The site on this target is marked by an aspartate, an acidic residue at the end of a helix whose neighbors are mostly nonpolar. The target is the NifU C-terminal domain-containing protein, a NifU-type iron-sulfur cluster assembly protein. The binder is a nanobody, a single antibody domain that makes its contacts through three loops, CDR1, CDR2 and CDR3. The structures here are computed models, and every gain or loss in binding is a model's estimate of the interface, not a laboratory measurement.

Target sequence: MQDKVKENGAEQEKVKDVLDKVRPYLVRDGGNVELIGVEGGTVKVKLVGACAGCPMSKLTLKNGIERILKQEIPEVKEVVAV

Starting binder sequence: QVQLVESGGGSVQAGGSLRLSCAASGYTDDIFAMGWFRQAPGKEREGVAALMPADSATYYADSVKGRFTVSLDNAKNTVYLQMNSLKPEDTALYYCAAGVHLTLEPLRVSSYDYWGQGTQVTVSA

Residues are numbered sequentially along each chain. The aspartate is the target's Asp29. Around it lie Val22, Tyr25 and Leu26 on one helix, Thr60, Leu61, Gly64, Arg67 and Ile68 on another, and a loop containing Cys54 and Met56. In the starting model, the binder's CDR3 covers Asp29 and the nonpolar groove, CDR2 sits over Thr60 and Met56, and CDR1 reaches Arg67 and Gly64.

Each trial changes the parent sequence, meaning the best design so far, and the changes are kept only if the prediction improves.

## Trial 1: His101 and Leu102

The replacements are H101S and L102F, neighbors in the binder's CDR3. In the parent sequence, His101 hydrogen-bonds to the target's Tyr25 and packs against it, while Leu102 packs on Val22, Leu26 and Ile68.

The pair is predicted to be very harmful, so the parent sequence stays. The model finds no trustworthy placement for the variant, so its new contacts cannot be read. Serine is much smaller than histidine and probably covers less of Tyr25, but the two changes cannot be separated.

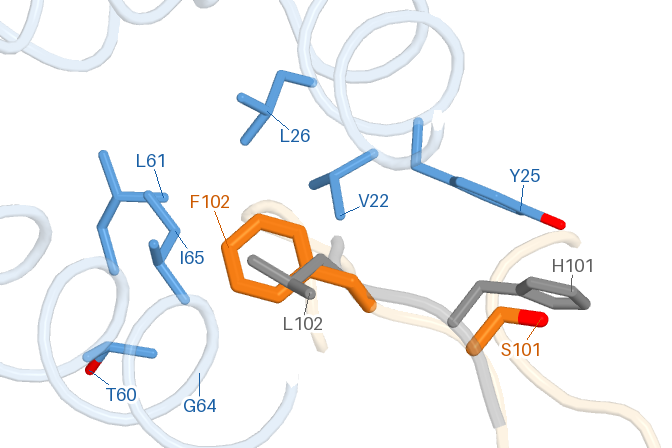
H101S and L102F in close-up, with the old side chains gray, the new ones orange and target residues including Tyr25, Leu26 and Ile65 blue. These views use one predicted model apiece and draw its polar contacts as dashes; the text counts only contacts that most of the models share.

## Trial 2: Ile31, Phe32 and Leu104

This trial combines I31L and F32S in CDR1 with L104G in CDR3. Ile31 makes a backbone hydrogen bond to Arg67, and Phe32 packs on Gly64. Leu104 packs on Asp29 and Leu61 and also bonds to Asp29 through its backbone.

The calculation strongly disfavors the trio, and the parent sequence is unchanged. Again the model is unsure where the variant sits. F32S and L104G both strip away nonpolar surface, which is a likely cost, though no single change can be blamed.

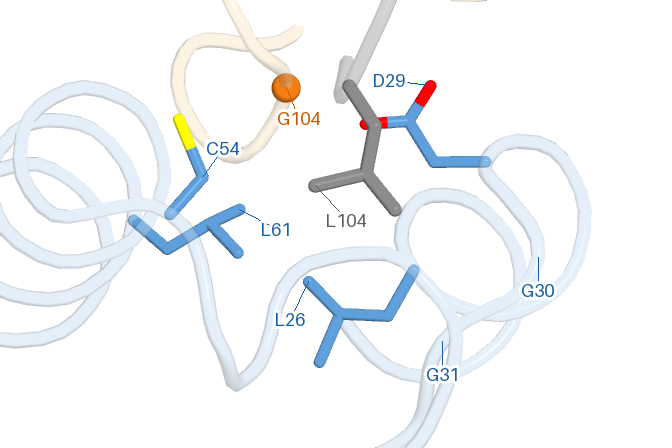
L104G in close-up, with target residues Leu26, Asp29, Cys54 and Leu61 among those drawn.

## Trial 3: Ile31 and Ser111

The replacements are I31P in CDR1 and S111G near the end of CDR3. Ile31 offers Arg67 a backbone hydrogen bond, and Ser111 comes only marginally close to the target's Arg28.

The predicted effect is negative, a plain loss rather than a large one, and neither change is kept. Pro31 still makes the backbone bond to Arg67 and Gly111 remains at the fringe of Arg28, but the binder's neighboring Asp29 loses its own backbone bond to Arg67. Proline's rigidity may disturb this stretch of loop.

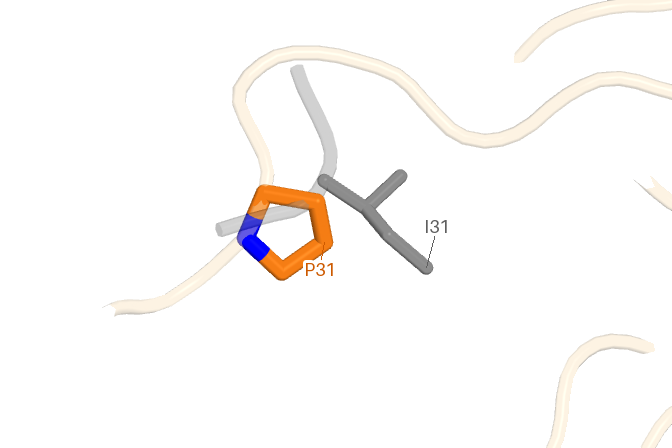
I31P in close-up, with no target residue close enough to be drawn.

## Trial 4: Asp29 and Ser111

Here D29Q in CDR1 joins S111V in CDR3. The binder's Asp29, not to be confused with the target's, bonds to Arg67 through its backbone. Ser111 lies at the edge of Arg28.

The variant underperforms in silico by a clear margin, and the parent sequence carries on. Its placement is uncertain, and the earlier contacts do not explain the loss, since the Asp29 bond does not depend directly on the side chain. Nonpolar valine near charged Arg28 is one possible contributor.

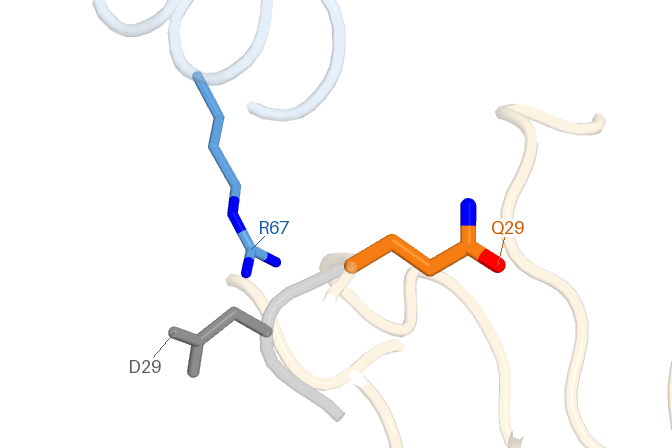
D29Q laid onto the parent's pose, with the target's Arg67 drawn.

## Trial 5: Ile31, Val100 and His101

Three replacements come together: I31L in CDR1, and V100F and H101L in CDR3. Ile31 makes its backbone bond to Arg67, Val100 has no steady contact with the target, and His101 both bonds to and packs on Tyr25.

Together they are predicted to impair binding severely, so none is carried forward. No reliable pose emerges. Leucine can fill space beside Tyr25, but its side chain cannot hydrogen-bond, which may be part of the problem.

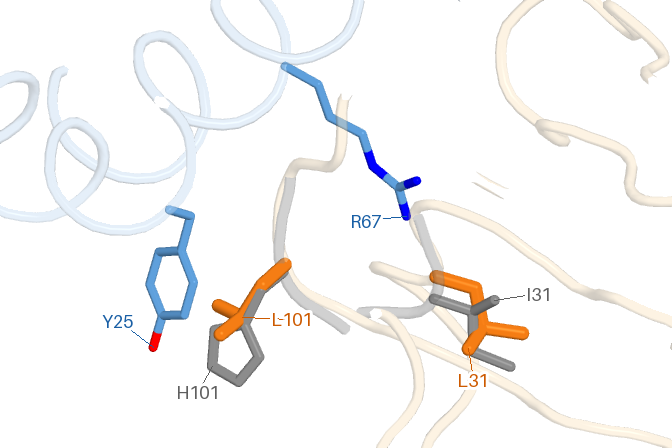
I31L and H101L laid onto the parent's pose, with the target's Tyr25 and Arg67 drawn.

## Trial 6: Asp55, His101 and Leu104

The replacements are D55Q in CDR2, and H101F and L104H in CDR3. Asp55 hydrogen-bonds to Thr60 and packs on it, His101 engages Tyr25, and Leu104 covers Asp29 and Leu61 while holding its backbone bond to Asp29.

The predicted effect is strongly negative, and the parent sequence remains in place. The model cannot position this variant with confidence. Three contact residues change at once, so the cause stays open; polar histidine in place of leucine is probably a poorer partner for Leu61.

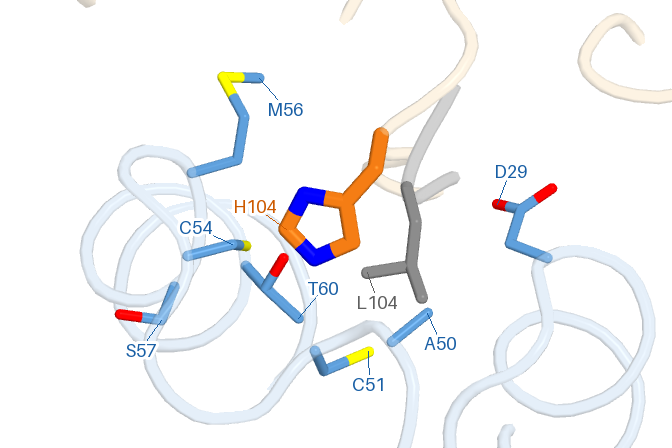
L104H in close-up, with target residues including Asp29, Cys54, Met56 and Thr60 drawn.

## Trial 7: Asp29 and Leu104

D29I in CDR1 is paired with L104P in CDR3. The binder's Asp29 gives a backbone bond to Arg67. Leu104 packs on the target's Asp29 and Leu61 and makes a backbone bond to that aspartate.

This pair is heavily disfavored by the calculation and is dropped. The variant's contacts are too uncertain to interpret. Proline is more rigid than leucine, and may not fit a position that uses both its side chain and its backbone.

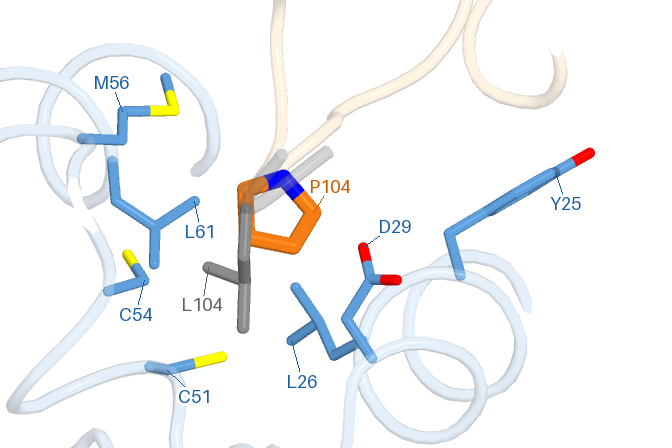
L104P in close-up, with target residues including Tyr25, Asp29, Cys54 and Leu61 drawn.

## Trial 8: Asp55 and Ser110

The replacements are D55H in CDR2 and S110E in CDR3. Asp55 bonds to and packs on Thr60, while Ser110 makes only slight contact with Arg28.

Binding is predicted to suffer greatly, and the parent sequence stands. The model gives no dependable pose. An acid near Arg28 looks attractive on charge alone, yet it does not rescue the pair. Losing the compact, acidic side chain beside Thr60 is a plausible cause.

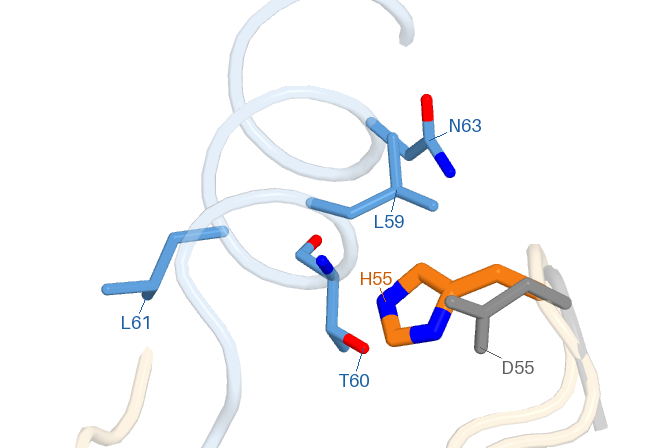
D55H laid onto the parent's pose, with the target's Leu59, Thr60, Leu61 and Asn63 drawn.

## Trial 9: Asp55, His101 and Pro106

D55N in CDR2 is combined with H101E and P106T in CDR3. Asp55 holds Thr60 by a hydrogen bond and packing, His101 does the same with Tyr25, and Pro106 just grazes Met56.

In silico, the variant falls far short of the parent sequence, which is retained. Its position at the site is unclear. Asparagine nearly matches aspartate in size but lacks its charge, so the charge at position 55 may matter, although the other two changes could also be responsible.

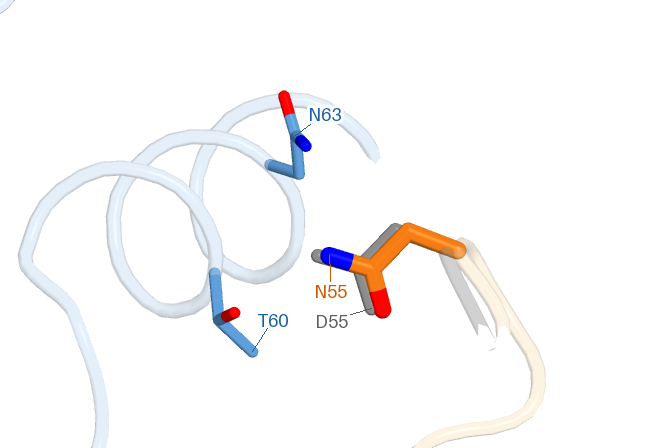
D55N laid onto the parent's pose, with the target's Thr60 and Asn63 drawn.

## Trial 10: Pro53 and Glu105

The replacements are P53V in CDR2 and E105R in CDR3. Pro53 has no steady contact with the target. Glu105 packs on the target's Asp29, placing one acid beside another.

This pair is predicted to be helpful, by a plain margin, and becomes the new parent sequence. Arg105 still packs on Asp29, and Val53 now lightly meets Arg67. Elsewhere, Asp55 gains packing on Asn63, while Phe32 no longer packs on Gly64. Exchanging a negative charge for a positive one beside Asp29 is the likeliest reason, though P53V is not tested separately.

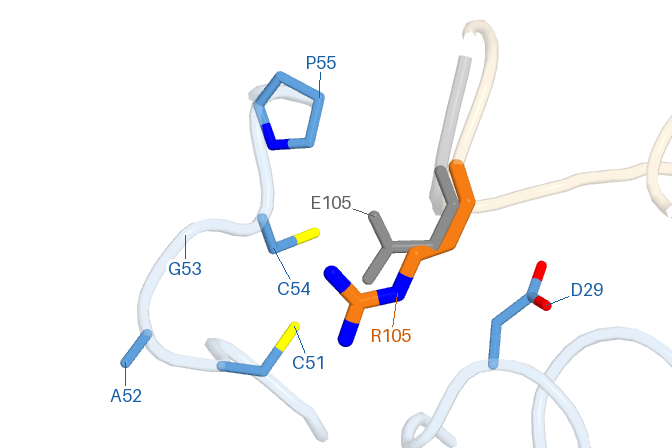
E105R in close-up, with target residues including Asp29, Cys51, Cys54 and Pro55 drawn.

## Trial 11: Asp29 and Asp30

D29S and D30N both fall in CDR1. In the new parent sequence, the binder's Asp29 makes backbone bonds to Arg67 and Gln71, and Asp30 has no steady contact.

The calculation calls the pair harmless: it ranks about level with the parent sequence, which is not replaced. Ser29 keeps both backbone bonds, and Asn30 comes lightly into touch with Gln71. Bonds made by the backbone can survive a change of side chain, which fits the flat result.

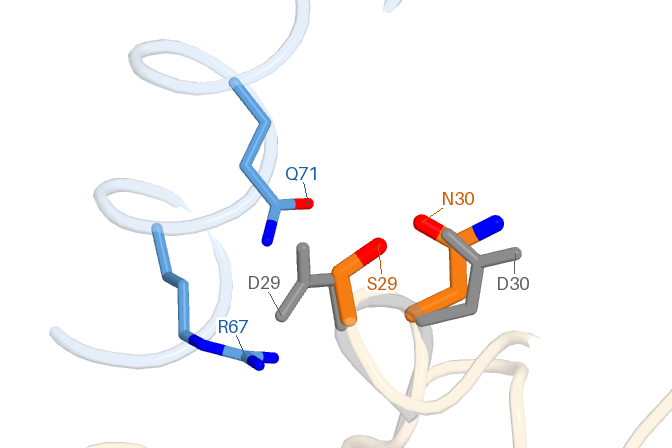
D29S and D30N in close-up, with the target's Arg67 and Gln71 drawn.

## Trial 12: Phe32, Leu102 and Leu104

The replacements are F32Y in CDR1, and L102F and L104I in CDR3. Phe32 packs on Ile68. Leu102 packs on Leu26, Leu61, Gly64, Ile65 and Ile68. Leu104 packs on Leu26, Asp29 and Leu61, with a backbone bond to Asp29.

Binding is predicted to be much impaired, and the parent sequence persists. This time the contacts can be read. Tyr32 adds Gly64 and Phe102 adds Val22, while Ile104 gains Cys54 but loses Leu26 and its backbone bond. The bonds from His101 to Tyr25, Thr103 to Asp29 and Ser110's backbone to Arg28 also vanish. The added packing apparently does not repay the lost hydrogen bonds.

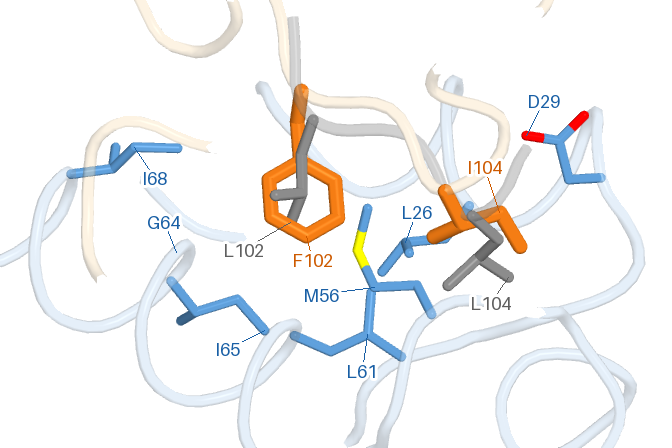
L102F and L104I in close-up, with target residues including Leu26, Asp29, Leu61 and Ile68 drawn.

## Trial 13: Leu104 and Arg105

L104G and R105L are adjacent in CDR3. Leu104 packs on Leu26, Asp29 and Leu61 and bonds to Asp29 through its backbone; Arg105 packs on Asp29.

The variant greatly underperforms in silico and is set aside. The model does not commit to a pose. Glycine removes the side chain that covers the groove, and leucine removes the positive charge near Asp29; either loss, or both, could contribute.

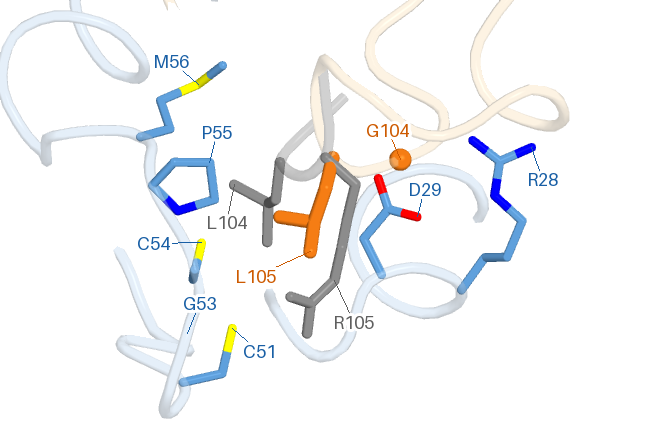
L104G and R105L laid onto the parent's pose, with target residues including Arg28, Asp29, Cys54 and Met56 drawn.

## Trial 14: Phe32 and Met52

F32L in CDR1 accompanies M52R in CDR2. Phe32 packs on Ile68, and Met52 packs on Met56 and Thr60.

The predicted effect is sharply negative, leaving the parent sequence as it was. No confident arrangement can be described. Arginine brings a charge to a spot where methionine met Met56, a probable mismatch, but this trial alone cannot clear F32L.

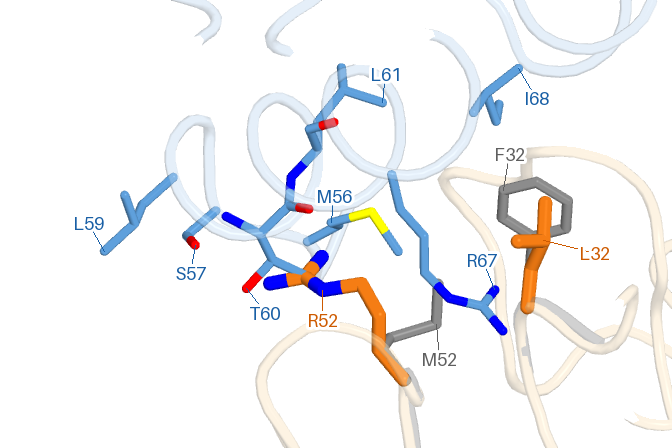
F32L and M52R laid onto the parent's pose, with target residues including Met56, Thr60, Arg67 and Ile68 drawn.

## Trial 15: Val53, Leu102 and Thr103

The replacements are V53Y in CDR2, and L102Y and T103M in CDR3. Val53 lightly meets Arg67, Leu102 fills the groove between Leu26, Leu61, Gly64, Ile65 and Ile68, and Thr103 hydrogen-bonds to Asp29.

The trio is predicted to be very harmful and goes no further. The model is not sure of the variant's pose. Tyrosine is bulkier and more polar than leucine, so it may suit the nonpolar groove poorly, but the three effects remain entangled.

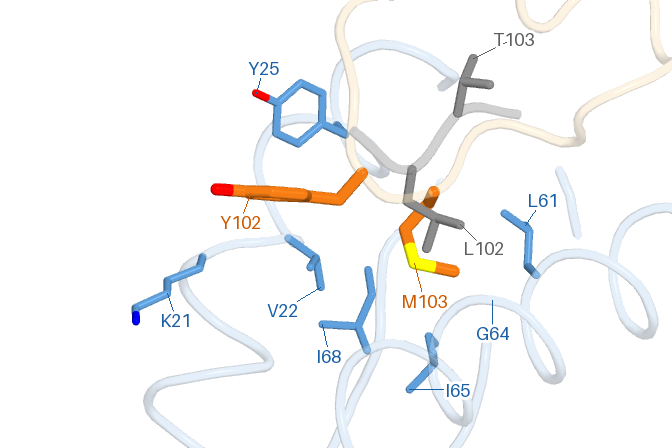
L102Y and T103M in close-up, with target residues including Val22, Tyr25, Leu61 and Ile68 drawn.

## Trial 16: Asp29, Ile31 and Phe32

All three replacements, D29S, I31L and F32L, lie in CDR1. Asp29 makes backbone bonds to Arg67 and Gln71, Ile31 makes one to Arg67, and Phe32 packs on Ile68.

The set outperforms the parent sequence in silico by a plain margin and takes its place. Ser29 keeps only the bond to Gln71, Leu31 retains its bond to Arg67, and Leu32 packs on both Arg67 and Ile68. Leucine keeps a nonpolar side chain against Ile68, which may help, but the credit belongs to the set.

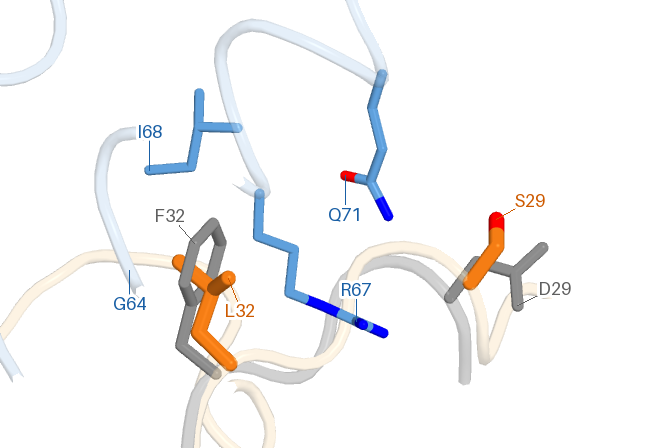
D29S and F32L in close-up, with the target's Gly64, Arg67, Ile68 and Gln71 drawn.

## Trial 17: Leu32 and Thr103

L32I in CDR1 is tried with T103A in CDR3. Leu32 packs on Arg67 and Ile68, and Thr103 hydrogen-bonds to Asp29.

The predicted effect is close to nil, so the parent sequence is kept. Ile32 packs on Ile68 alone, and Ala103 only skims Arg28, Asp29 and Met56. Ser29 regains a backbone bond to Arg67, while Leu102 loses its packing on Val22. Alanine cannot replace threonine's side-chain hydrogen bond, so that bond seems dispensable here, unless another change offsets its loss.

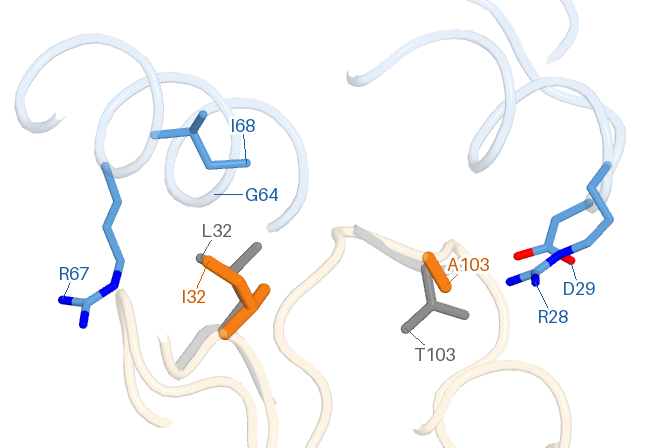
L32I and T103A in close-up, with the target's Arg28, Asp29, Gly64, Arg67 and Ile68 drawn.

## Trial 18: Leu32, Met52 and Thr103

L32I and T103A return, now with M52K in CDR2. Met52 packs on Met56 and Thr60; Leu32 and Thr103 have the contacts just described.

The calculation strongly disfavors this variant, and the parent sequence is retained. Its pose is uncertain, but the comparison is unusually clean: the previous trial had the same two other replacements and came out level, so the predicted loss traces to M52K. Lysine's positive charge is probably unwelcome where methionine packs.

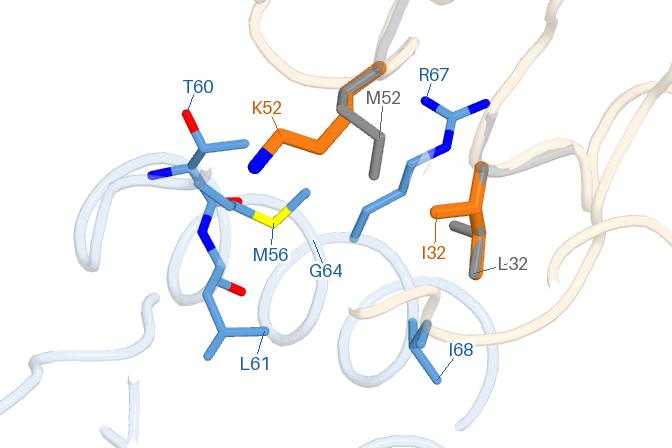
L32I, M52K and T103A's companion site shown with L32I and M52K laid onto the parent's pose, and target residues including Met56, Thr60, Arg67 and Ile68 drawn.

## The final design

The best design is the parent sequence set in trial 16. It carries D29S, I31L, F32L, P53V and E105R, and is predicted to bind far better than the starting design, with moderate confidence in the modelled interface.

Final binder sequence: QVQLVESGGGSVQAGGSLRLSCAASGYTSDLLAMGWFRQAPGKEREGVAALMVADSATYYADSVKGRFTVSLDNAKNTVYLQMNSLKPEDTALYYCAAGVHLTLRPLRVSSYDYWGQGTQVTVSA

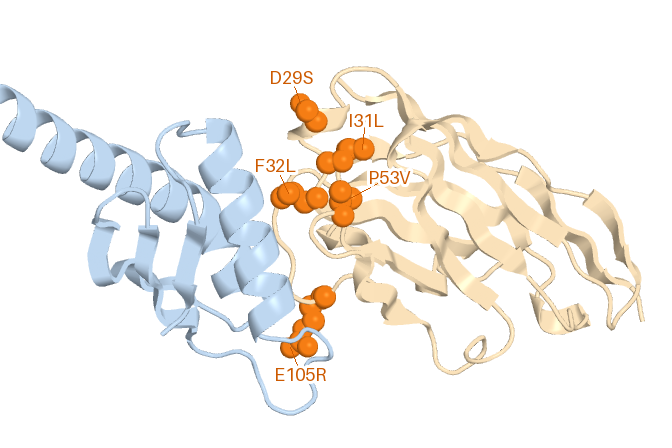
The whole final complex, with the target pale blue, the binder pale orange and the side chains that differ from the start shown as orange spheres.

## What this target wants from a binder

The predictions favor a CDR3 that fills the nonpolar groove and also satisfies the target's Asp29. Leucine is the best choice seen at 102 and 104. Phenylalanine and tyrosine at 102, and glycine, histidine, proline and isoleucine at 104, appear only in variants that fare much worse, always alongside other changes. Histidine at 101 suits Tyr25 by both packing and hydrogen bonding; serine, leucine, phenylalanine and glutamate there share the same poor record and the same doubt. Beside Asp29, position 105 favors a positive charge, while the hydrogen bond from Thr103 appears less critical.

In CDR2, the clearest lesson is to keep a nonpolar residue at 52, over Met56 and Thr60, and to avoid lysine. Arginine there also appears in a failing pair. Aspartate is the safest choice at 55, facing Thr60, since every variant lacking it is predicted to be much worse, though never as a lone change.

In CDR1, the backbone does much of the work at 29 and 31, so some side-chain changes are tolerated; proline at 31 is best avoided. Position 32 calls for an aliphatic side chain against Ile68, with leucine favored and isoleucine roughly equal in the one pair that tests it fairly. These preferences are a guide to what to test first, and only experiment can show whether the design binds.